Binding a Strand Edge on a NarL/FixJ Response Regulator

How does a small protein hold on to a surface that mixes exposed backbone, greasy side chains and charges? The backbone needs hydrogen-bond partners, the nonpolar groups need cover, and the charges need water or an opposite charge. That is the problem posed by this site on a DNA-binding response regulator of the NarL/FixJ family from Actinomycetes.

The target sequence: MRITISVCSDDPLSGAGLGALLAAQEDFEVIGQSSSAGETVQKMRDTRPDVAVVSLSEIDIAAHREMATAAKVVTLADIGVELSPSDVLTLNARAVLTPSVTPGELIQTIRVVAAGDAVLIPLTVSRHIDSVMQNSSASRVGASITQLTERETDVLGLLARGLSNSEVADRLFISGSTVRSHVHHILQKLSVRSRAQAVAAAYELGLSSLAMEMR

The starting binder, with 94 residues: MSEKERIVPIGPLKSKKYVYYIFALLEPVKNPKGAVEKAIKNLDKILKILGVDLEDEENRKNYEEIKKKIKELLKEYPGFKVRFIFFIEDLESQ

Backbone model:
Amino acid sequence: MRITISVCSDDPLSGAGLGALLAAQEDFEVIGQSSSAGETVQKMRDTRPDVAVVSLSEIDIAAHREMATAAKVVTLADIGVELSPSDVLTLNARAVLTPSVTPGELIQTIRVVAAGDAVLIPLTVSRHIDSVMQNSSASRVGASITQLTERETDVLGLLARGLSNSEVADRLFISGSTVRSHVHHILQKLSVRSRAQAVAAAYELGLSSLAMEMR
Amino acid sequence: MSEKERIVPIGPLKSKKYVYYIFALLEPVKNPKGAVEKAIKNLDKILKILGVDLEDEENRKNYEEIKKKIKELLKEYPGFKVRFIFFIEDLESQ
Repeated sequence: MRITISVCSDDPLSGAGLGALLAAQEDFEVIGQSSSAGETVQKMRDTRPDVAVVSLSEIDIAAHREMATAAKVVTLADIGVELSPSDVLTLNARAVLTPSVTPGELIQTIRVVAAGDAVLIPLTVSRHIDSVMQNSSASRVGASITQLTERETDVLGLLARGLSNSEVADRLFISGSTVRSHVHHILQKLSVRSRAQAVAAAYELGLSSLAMEMR
Repeated sequence: MSEKERIVPIGPLKSKKYVYYIFALLEPVKNPKGAVEKAIKNLDKILKILGVDLEDEENRKNYEEIKKKIKELLKEYPGFKVRFIFFIEDLESQ
């Protein structure tokens, strides 16, 4: 069975390129193409694609959520540019990828999303981790956060807002190697195994907001 | 039965390029028959698409633990099914 796809892009050349790329796949059928969220929603009522691939320079959350009621949405957006980290889960997207994603990665993501039982989200997000972590991990993480230095708290807060190490370095006027050292110490103090887990913990505890206030 | 969705961490798996932090999303369902088998079948399909190498020792160990957790969860929450949330970290990211 072919996966039916609608493409929504407000850049006509990128939209044509996406359409051609996806149509070349034997298991895909591109059944719609549009240039705005409103146009996409209207067309999707009639076409009911399995997947909508959305690449818009400005994202209207309400319109995106409406698209998500009619199709499984794969959104191409940089977090911290077109989308805030806090908005990602409210979009109801099934996947969020950087616009610089490779063709192969996009194609595989569409296949995963179309299978229906997965959501693929950049790690900078998750309000839903709260309900799982509150019983034990959030408590331990909360206690560990009092051990962070003021600079480590600043670094974690910026990472939780979706900044890369280089963007953190620029924002704080320190070297990239200094940021990596801070991240290493944050991981140790929070007893987590990855920067991704540290960011998830920061979201659960509201540390992006707390870090700003503690300055 | 609780009407709220529940999200439970079930472990990491990796491909050459990414680490996937995987969470089980428990949803109520009218017909839960075969929920364990369906969840594992769907997980296996997704992992194949994502290029997760189950011959890697760490991946194999974590995969067996994930299957065990799915079975335990659906025993504890009869009337539910499992969907997955994959939080993606690029291994080349800083």

All structures and outcomes here are unverified predictions from a structural model, with nothing measured.

At the outset, the binder's third strand pairs with the target's backbone from D117 to L123, and its first helix lies against the target's Q108, V112 and A118. Each variant is compared with the best design so far, called the reference. Mutations are always in the binder, and the residues they touch belong to the target.

What happens when I49V and F84P are made together? In the helix, I49 rests on Q108 and V112. In the third strand, F84 forms backbone hydrogen bonds with D117 and V119.

Result: Predicted affinity is higher, and this variant becomes the reference. The binder adopts a different pose, with V49 against R111 and V112 and making a backbone hydrogen bond to Q108. P84 lacks an amide hydrogen and gives up the D117 bond, but keeps the V119 bond and lies against A118. The new fit may repay that loss, though neither mutation can be credited alone.

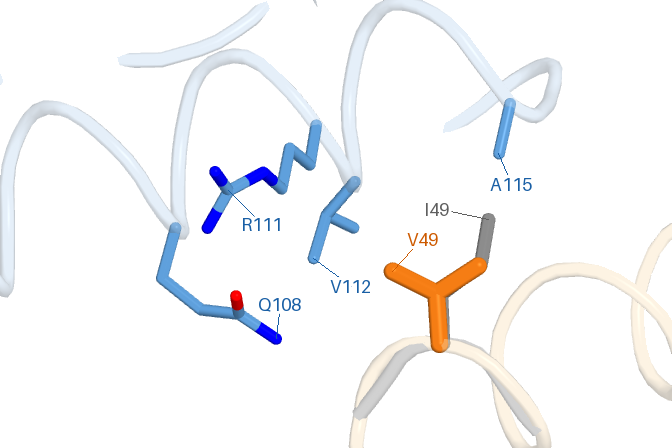
I49V beside the target's Q108, R111, V112 and A115, with the old side chain gray, the new one orange and the target blue. These views use one predicted model apiece and draw its polar contacts as dashes; the text counts only contacts that most of the models share.

How does the binder respond to P9G, K81M and F87D? P9, in the first strand, touches A160 and G162. In the third, K81 forms a salt bridge with D117, and F87 covers I121 and L123.

Result: The calculation strongly disfavors the set and finds no reliable binding pose. Losing a charge pair, placing a carboxylate on a nonpolar patch and loosening a strand with glycine could each contribute.

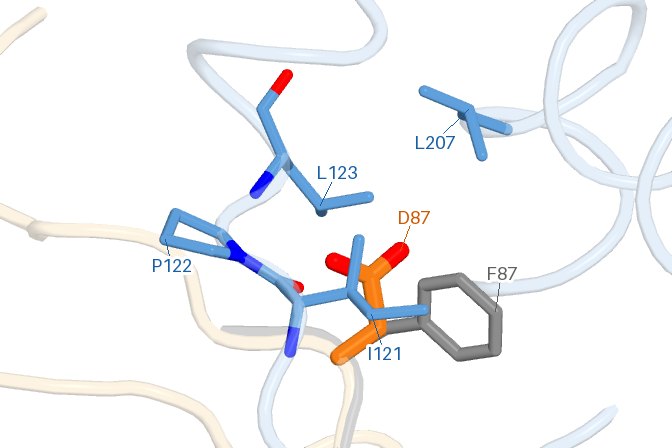
F87D, overlaid on the reference pose, with the target's I121, P122, L123 and L207.

What about S93V, in the terminal loop, where serine only grazes R127?

Result: Predicted affinity is lower. V93 finds no lasting partner, and the pose shifts, bringing the binder's I85 against the target's I121. Valine may suit an exposed position less well than a polar residue, but the contacts offer little explanation.

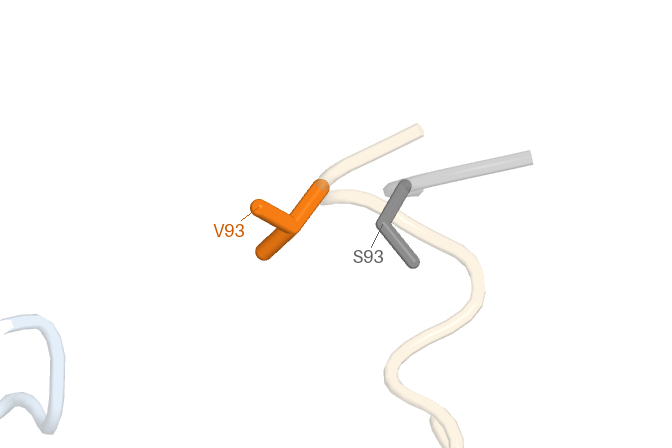
S93V, with no target residue near enough to draw.

At the other end of the chain, loop residue K4 has no regular contact with the target. What does reversing its charge with K4E do?

Result: The mutation is predicted to be advantageous and joins the reference. E4 now lies against R195. An acid plausibly suits an arginine neighbor better than lysine does, although no salt bridge appears.

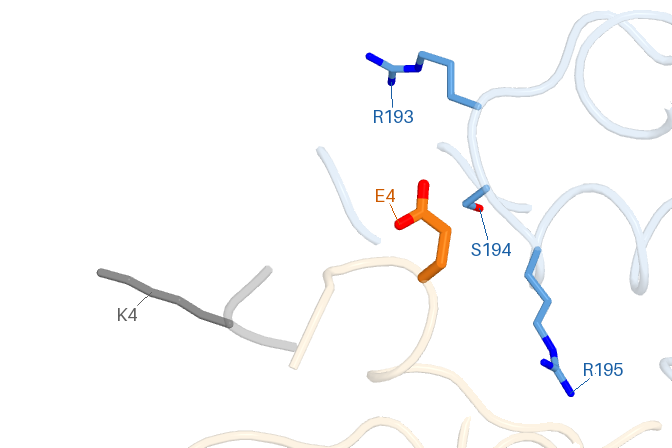
K4E near the target's R193, S194 and R195.

How do E5R and I88T fare? Loop residue E5 has no steady partner, while I88 leans on L120 and pairs its backbone with I121 and L123.

Result: The pair is disfavored by the calculation. R5 brushes L89, and T88 keeps the backbone bonds without the L120 contact. As the pose shifts, the binder's E4, I7 and P9 leave the target's R195, A196 and G162, respectively. Either the added positive charge or the lost packing could be responsible.

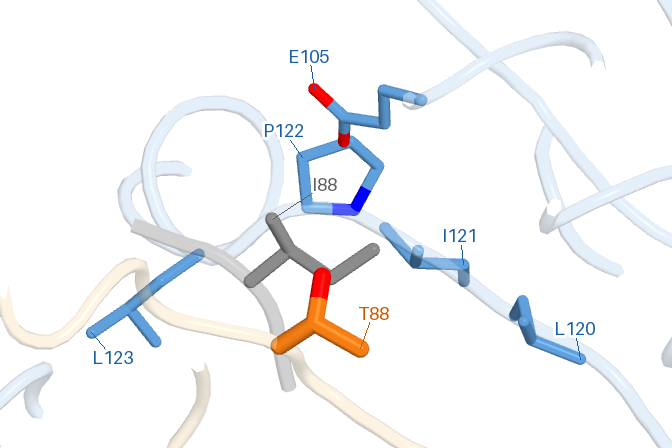
I88T with the target's E105, L120, I121, P122 and L123.

What if the third strand receives the aromatic pair R83W and P84F? R83 lies along D117, A118 and V119 and forms a salt bridge with D117, despite the like charge of R94 nearby. P84 touches A118 and bonds to the V119 backbone.

Result: Predicted affinity is much lower. W83 contacts R94, D117 and V119, and F84 restores the D117 backbone bond, but the salt bridge is gone. The pose moves, separating the binder's E4, P9 and F23 from the target's R195, G162 and V199. The restored bond apparently cannot offset these losses.

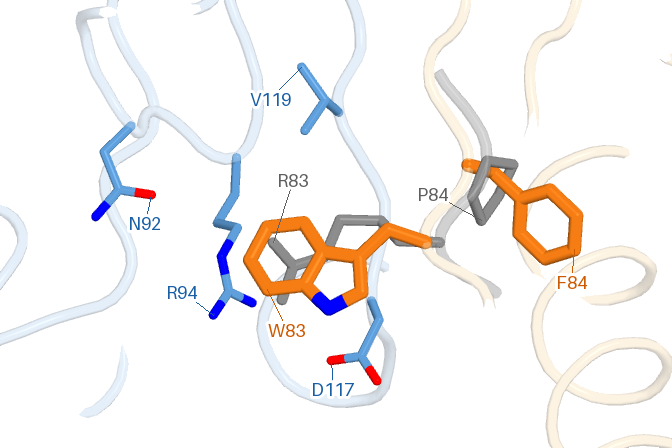
R83W and P84F with the target's N92, R94, D117 and V119.

What comes of I88T when its companions are E27L and E92K? I88 still touches L120 and pairs with I121 and L123. Neither E27, in the second strand, nor E92, in a loop, steadily meets the target.

Result: The calculation favors this variant, and all three mutations enter the reference. T88 keeps only the backbone bonds, L27 and K92 make no lasting contact, and the binder's E4 leaves the target's R195. The contacts do not explain the gain, which might involve the binder's fold or overall charge. They do suggest that packing on L120 from position 88 is dispensable.

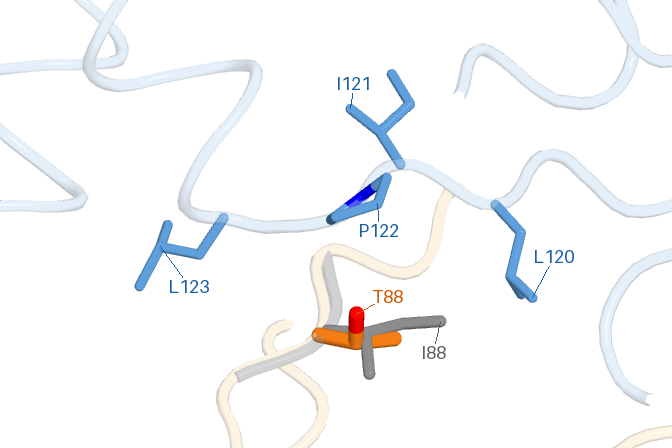
I88T alongside the target's L120, I121, P122 and L123.

V82, in the third strand, makes only glancing contact with D117. What follows from V82L?

Result: The change is predicted to be damaging, and L82 has no steady target contact. So little interface is involved that the cause may lie within the binder, since leucine lacks the beta-branching that suits strands.

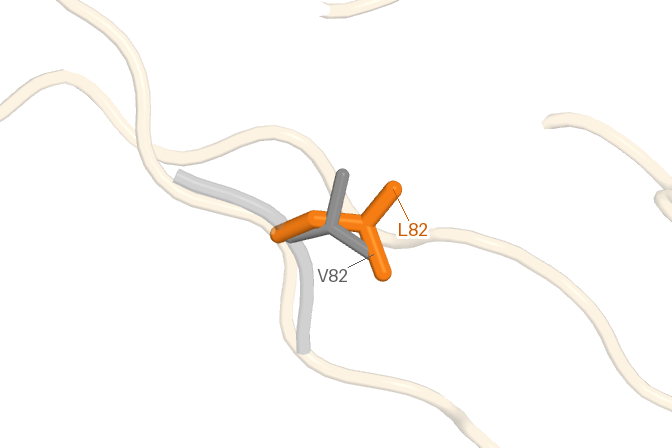
V82L, with no target residue within drawing distance.

What does R83G do on its own? The arginine runs along D117, A118 and V119, pairing with the D117 charge while sitting near R94.

Result: Predicted affinity is far lower, and no dependable pose emerges. Glycine removes the packing and the salt bridge and may also loosen the strand. Since the tryptophan variant also fared badly, the charge pair probably matters more than any repulsion from R94.

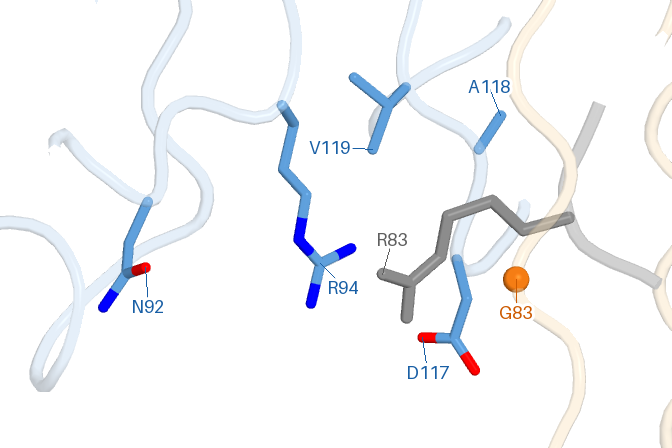
R83G with the target's N92, R94, D117, A118 and V119.

In the first strand, I7 nestles against the target's L89 and Y203. How does the larger side chain of I7W fare?

Result: The calculation disfavors it. W7 contacts M133 instead, the pose shifts, and the binder's E89 loses its salt bridge to the target's R127. The indole may be too large for the space isoleucine occupies.

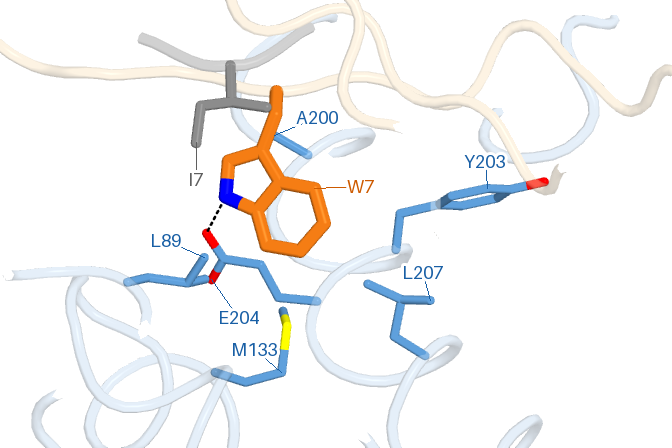
I7W among the target's L89, M133, A200, Y203, E204 and L207.

Helix residue N42 touches D117 and hydrogen-bonds to its backbone. What happens with N42R, which puts a positive charge by this aspartate?

Result: It is predicted to be severely damaging, and the model cannot settle on a complex. Asparagine's short amide probably fits the backbone in a way that long arginine cannot. The binder's K81 and R83 also already pair with the target's D117, so more positive charge may add little.

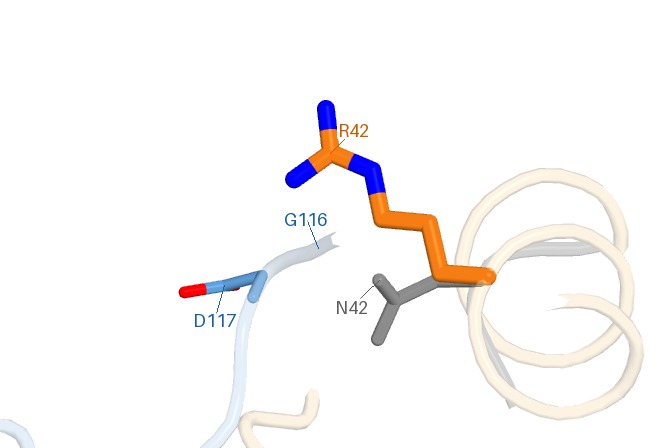
N42R, overlaid on the reference pose, beside the target's G116 and D117.

What is the effect of F80Y, V82I and S93N together? Strand residue F80 and loop residue S93 have no steady partners, and V82 just brushes D117.

Result: The set is predicted to be tolerated, with no clear change, so the reference stays. The pose shifts, Y80 remains off the target, I82 still brushes D117, and N93 grazes T124. This is consistent with a preference for beta-branching at 82 and polarity at 93.

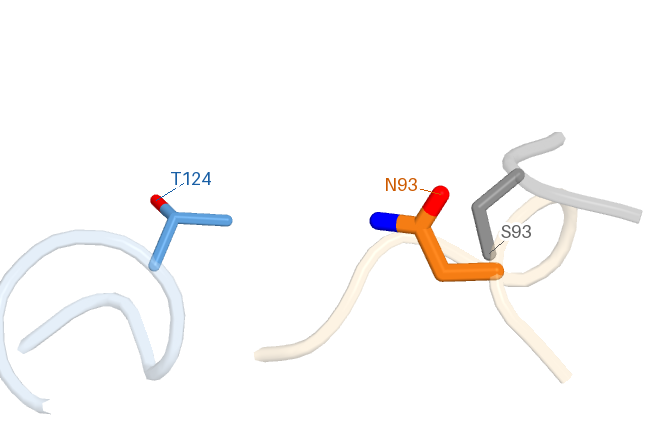
S93N next to the target's T124.

Suppose V49I, P84F and T88I restore three starting residues: what then? V49 touches R111 and V112 and bonds to Q108, P84 touches A118 and bonds to V119, and T88 pairs with I121 and L123.

Result: Predicted affinity is lower. I49 keeps valine's contacts, F84 regains the D117 backbone bond, and I88 regains L120. The binder's E5, I7 and L50 also pick up the target's R195, V199 and Q108. However, position 84 and the binder's I46 and R83 all lose the target's A118, and the binder's N42 no longer packs against D117. A close fit around these two target residues may outweigh the gains.

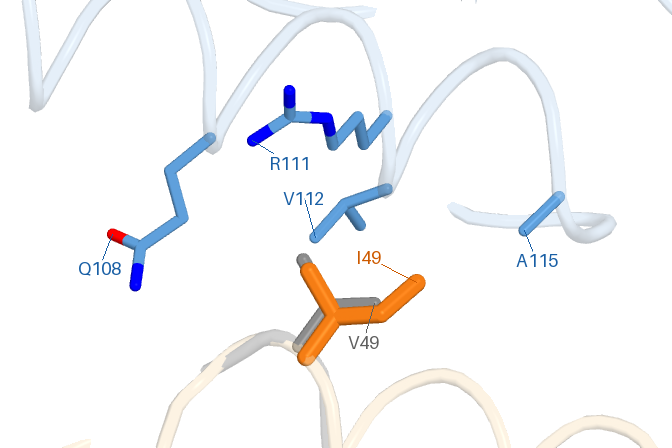
V49I with the target's Q108, R111, V112 and A115.

How do L50F and E89R alter things? L50 sits on V112 from the helix. E89, in the third strand, touches L123 and forms salt bridges with R127 and R215.

Result: The pair is disfavored by the calculation. F50 moves to L120, and R89 finds salt bridges with D130 and E204. In the shifted pose, new contacts include a hydrogen bond from the binder's Y21 to the target's E204, but the binder's I46 loses G116 and A118 and its F23 loses Y203. The new charge pairs seem to come at the expense of established packing.

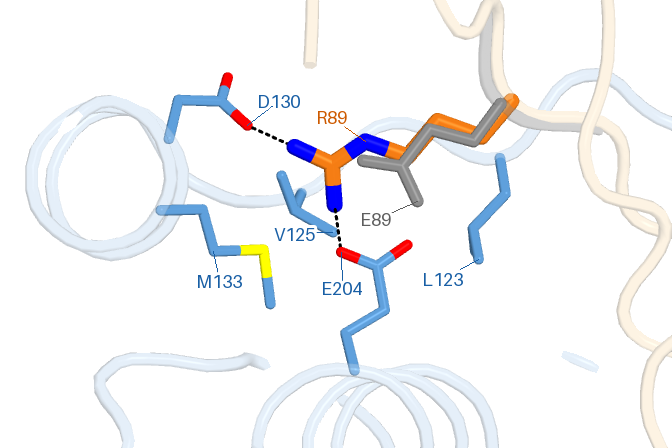
E89R with the target's L123, V125, D130, M133 and E204.

Back at I7, which contacts the target's L89 and Y203, what does I7F do?

Result: Predicted affinity is essentially unchanged, and isoleucine stays. F7 only skims A196, so the original contacts seem not to be essential. Tryptophan's penalty may therefore come from its greater bulk disturbing the pose.

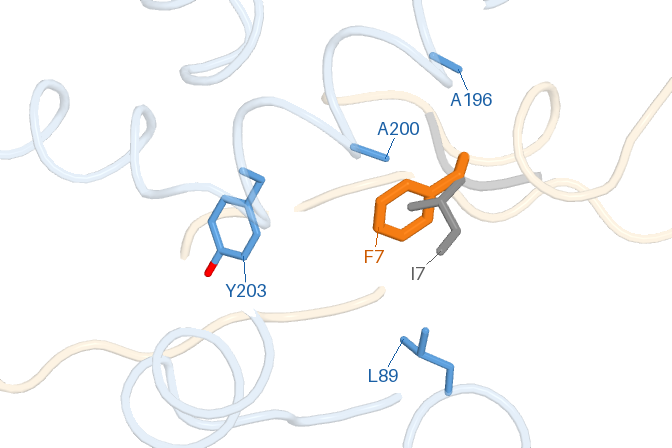
I7F near the target's L89, A196, A200 and Y203.

What about I46T with F87M? From the helix, I46 covers V112, A115, G116 and A118, while F87 lies on I121.

Result: The combination is predicted to be strongly damaging. T46 retains only A118, M87 moves to L123, and in the shifted pose the binder's N42 loses its bond to the target's D117 backbone. Threonine is probably too small and polar for this patch, though methionine may share the blame.

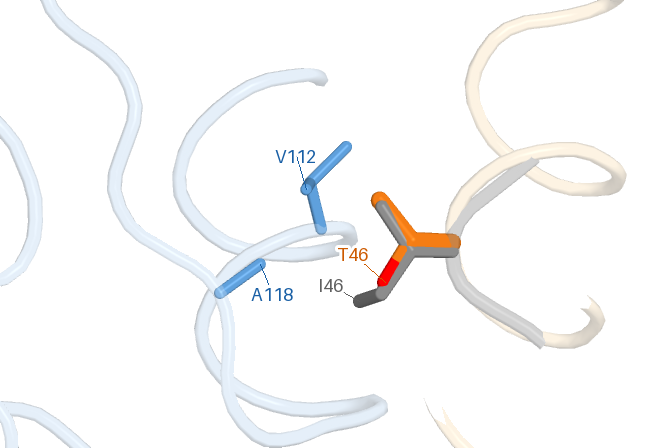
I46T against the target's V112 and A118.

What happens when the third strand takes V82M, I85A and F87H? V82 grazes D117, I85 rests on V119, and F87 rests on I121.

Result: Predicted affinity is much lower. M82 has no steady contact, A85 touches I121, and H87 meets L123 and hydrogen-bonds to S126. The pose shifts, breaking the bond from the binder's T88 to the target's L123 backbone and the salt bridge from its E89 to R127. Reduced nonpolar cover may unsettle the strand pairing, but no single mutation is isolated.

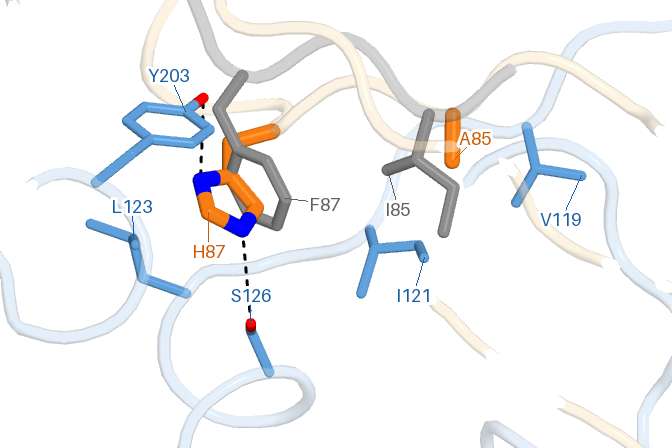
F87H and I85A with the target's V119, I121, L123, S126 and Y203.

The best design overall carries K4E, E27L, I49V, F84P, I88T and E92K. The calculation favors it by a wide margin over the start and models its interface with confidence.

Its sequence: MSEEERIVPIGPLKSKKYVYYIFALLLPVKNPKGAVEKAIKNLDKILKVLGVDLEDEENRKNYEEIKKKIKELLKEYPGFKVRPIFFTEDLKSQ

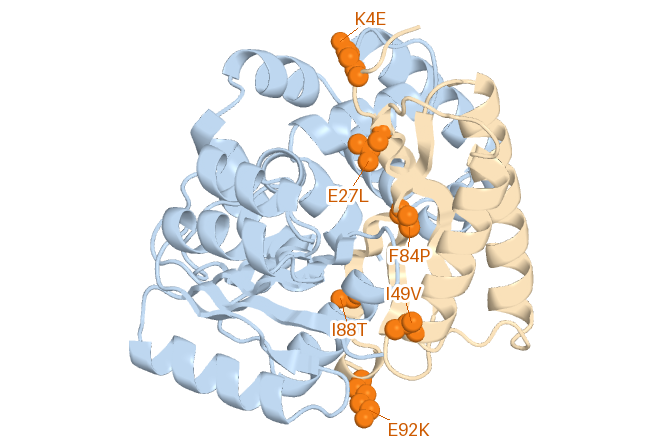
The final complex, with the target pale blue, the binder pale orange and the side chains changed from the start as orange spheres.

What, then, does this target want? The predictions favor a strand whose positions 84, 86 and 88 pair with the target's V119, I121 and L123 backbone, with the binder's I85, F86 and F87 providing nonpolar cover. Every variant replacing F87 fares badly, though always with other mutations present. On the helix, the favored design has nonpolar I46, V49 and L50 over the target's V112. The binder's V49 and P84 are supported as a pair, and its T88 only in combination.

Around the target's D117, the predictions favor a short amide at binder position 42 and positive side chains at 81 and 83, with the clearest evidence for N42 and R83. An acid at binder position 89 complements the target's R127 and R215. They argue against glycine at 83, arginine at 42, tryptophan at 7, leucine at 82 and valine at 93, and against gaining outlying contacts at the cost of the fit around the target's D117 and A118.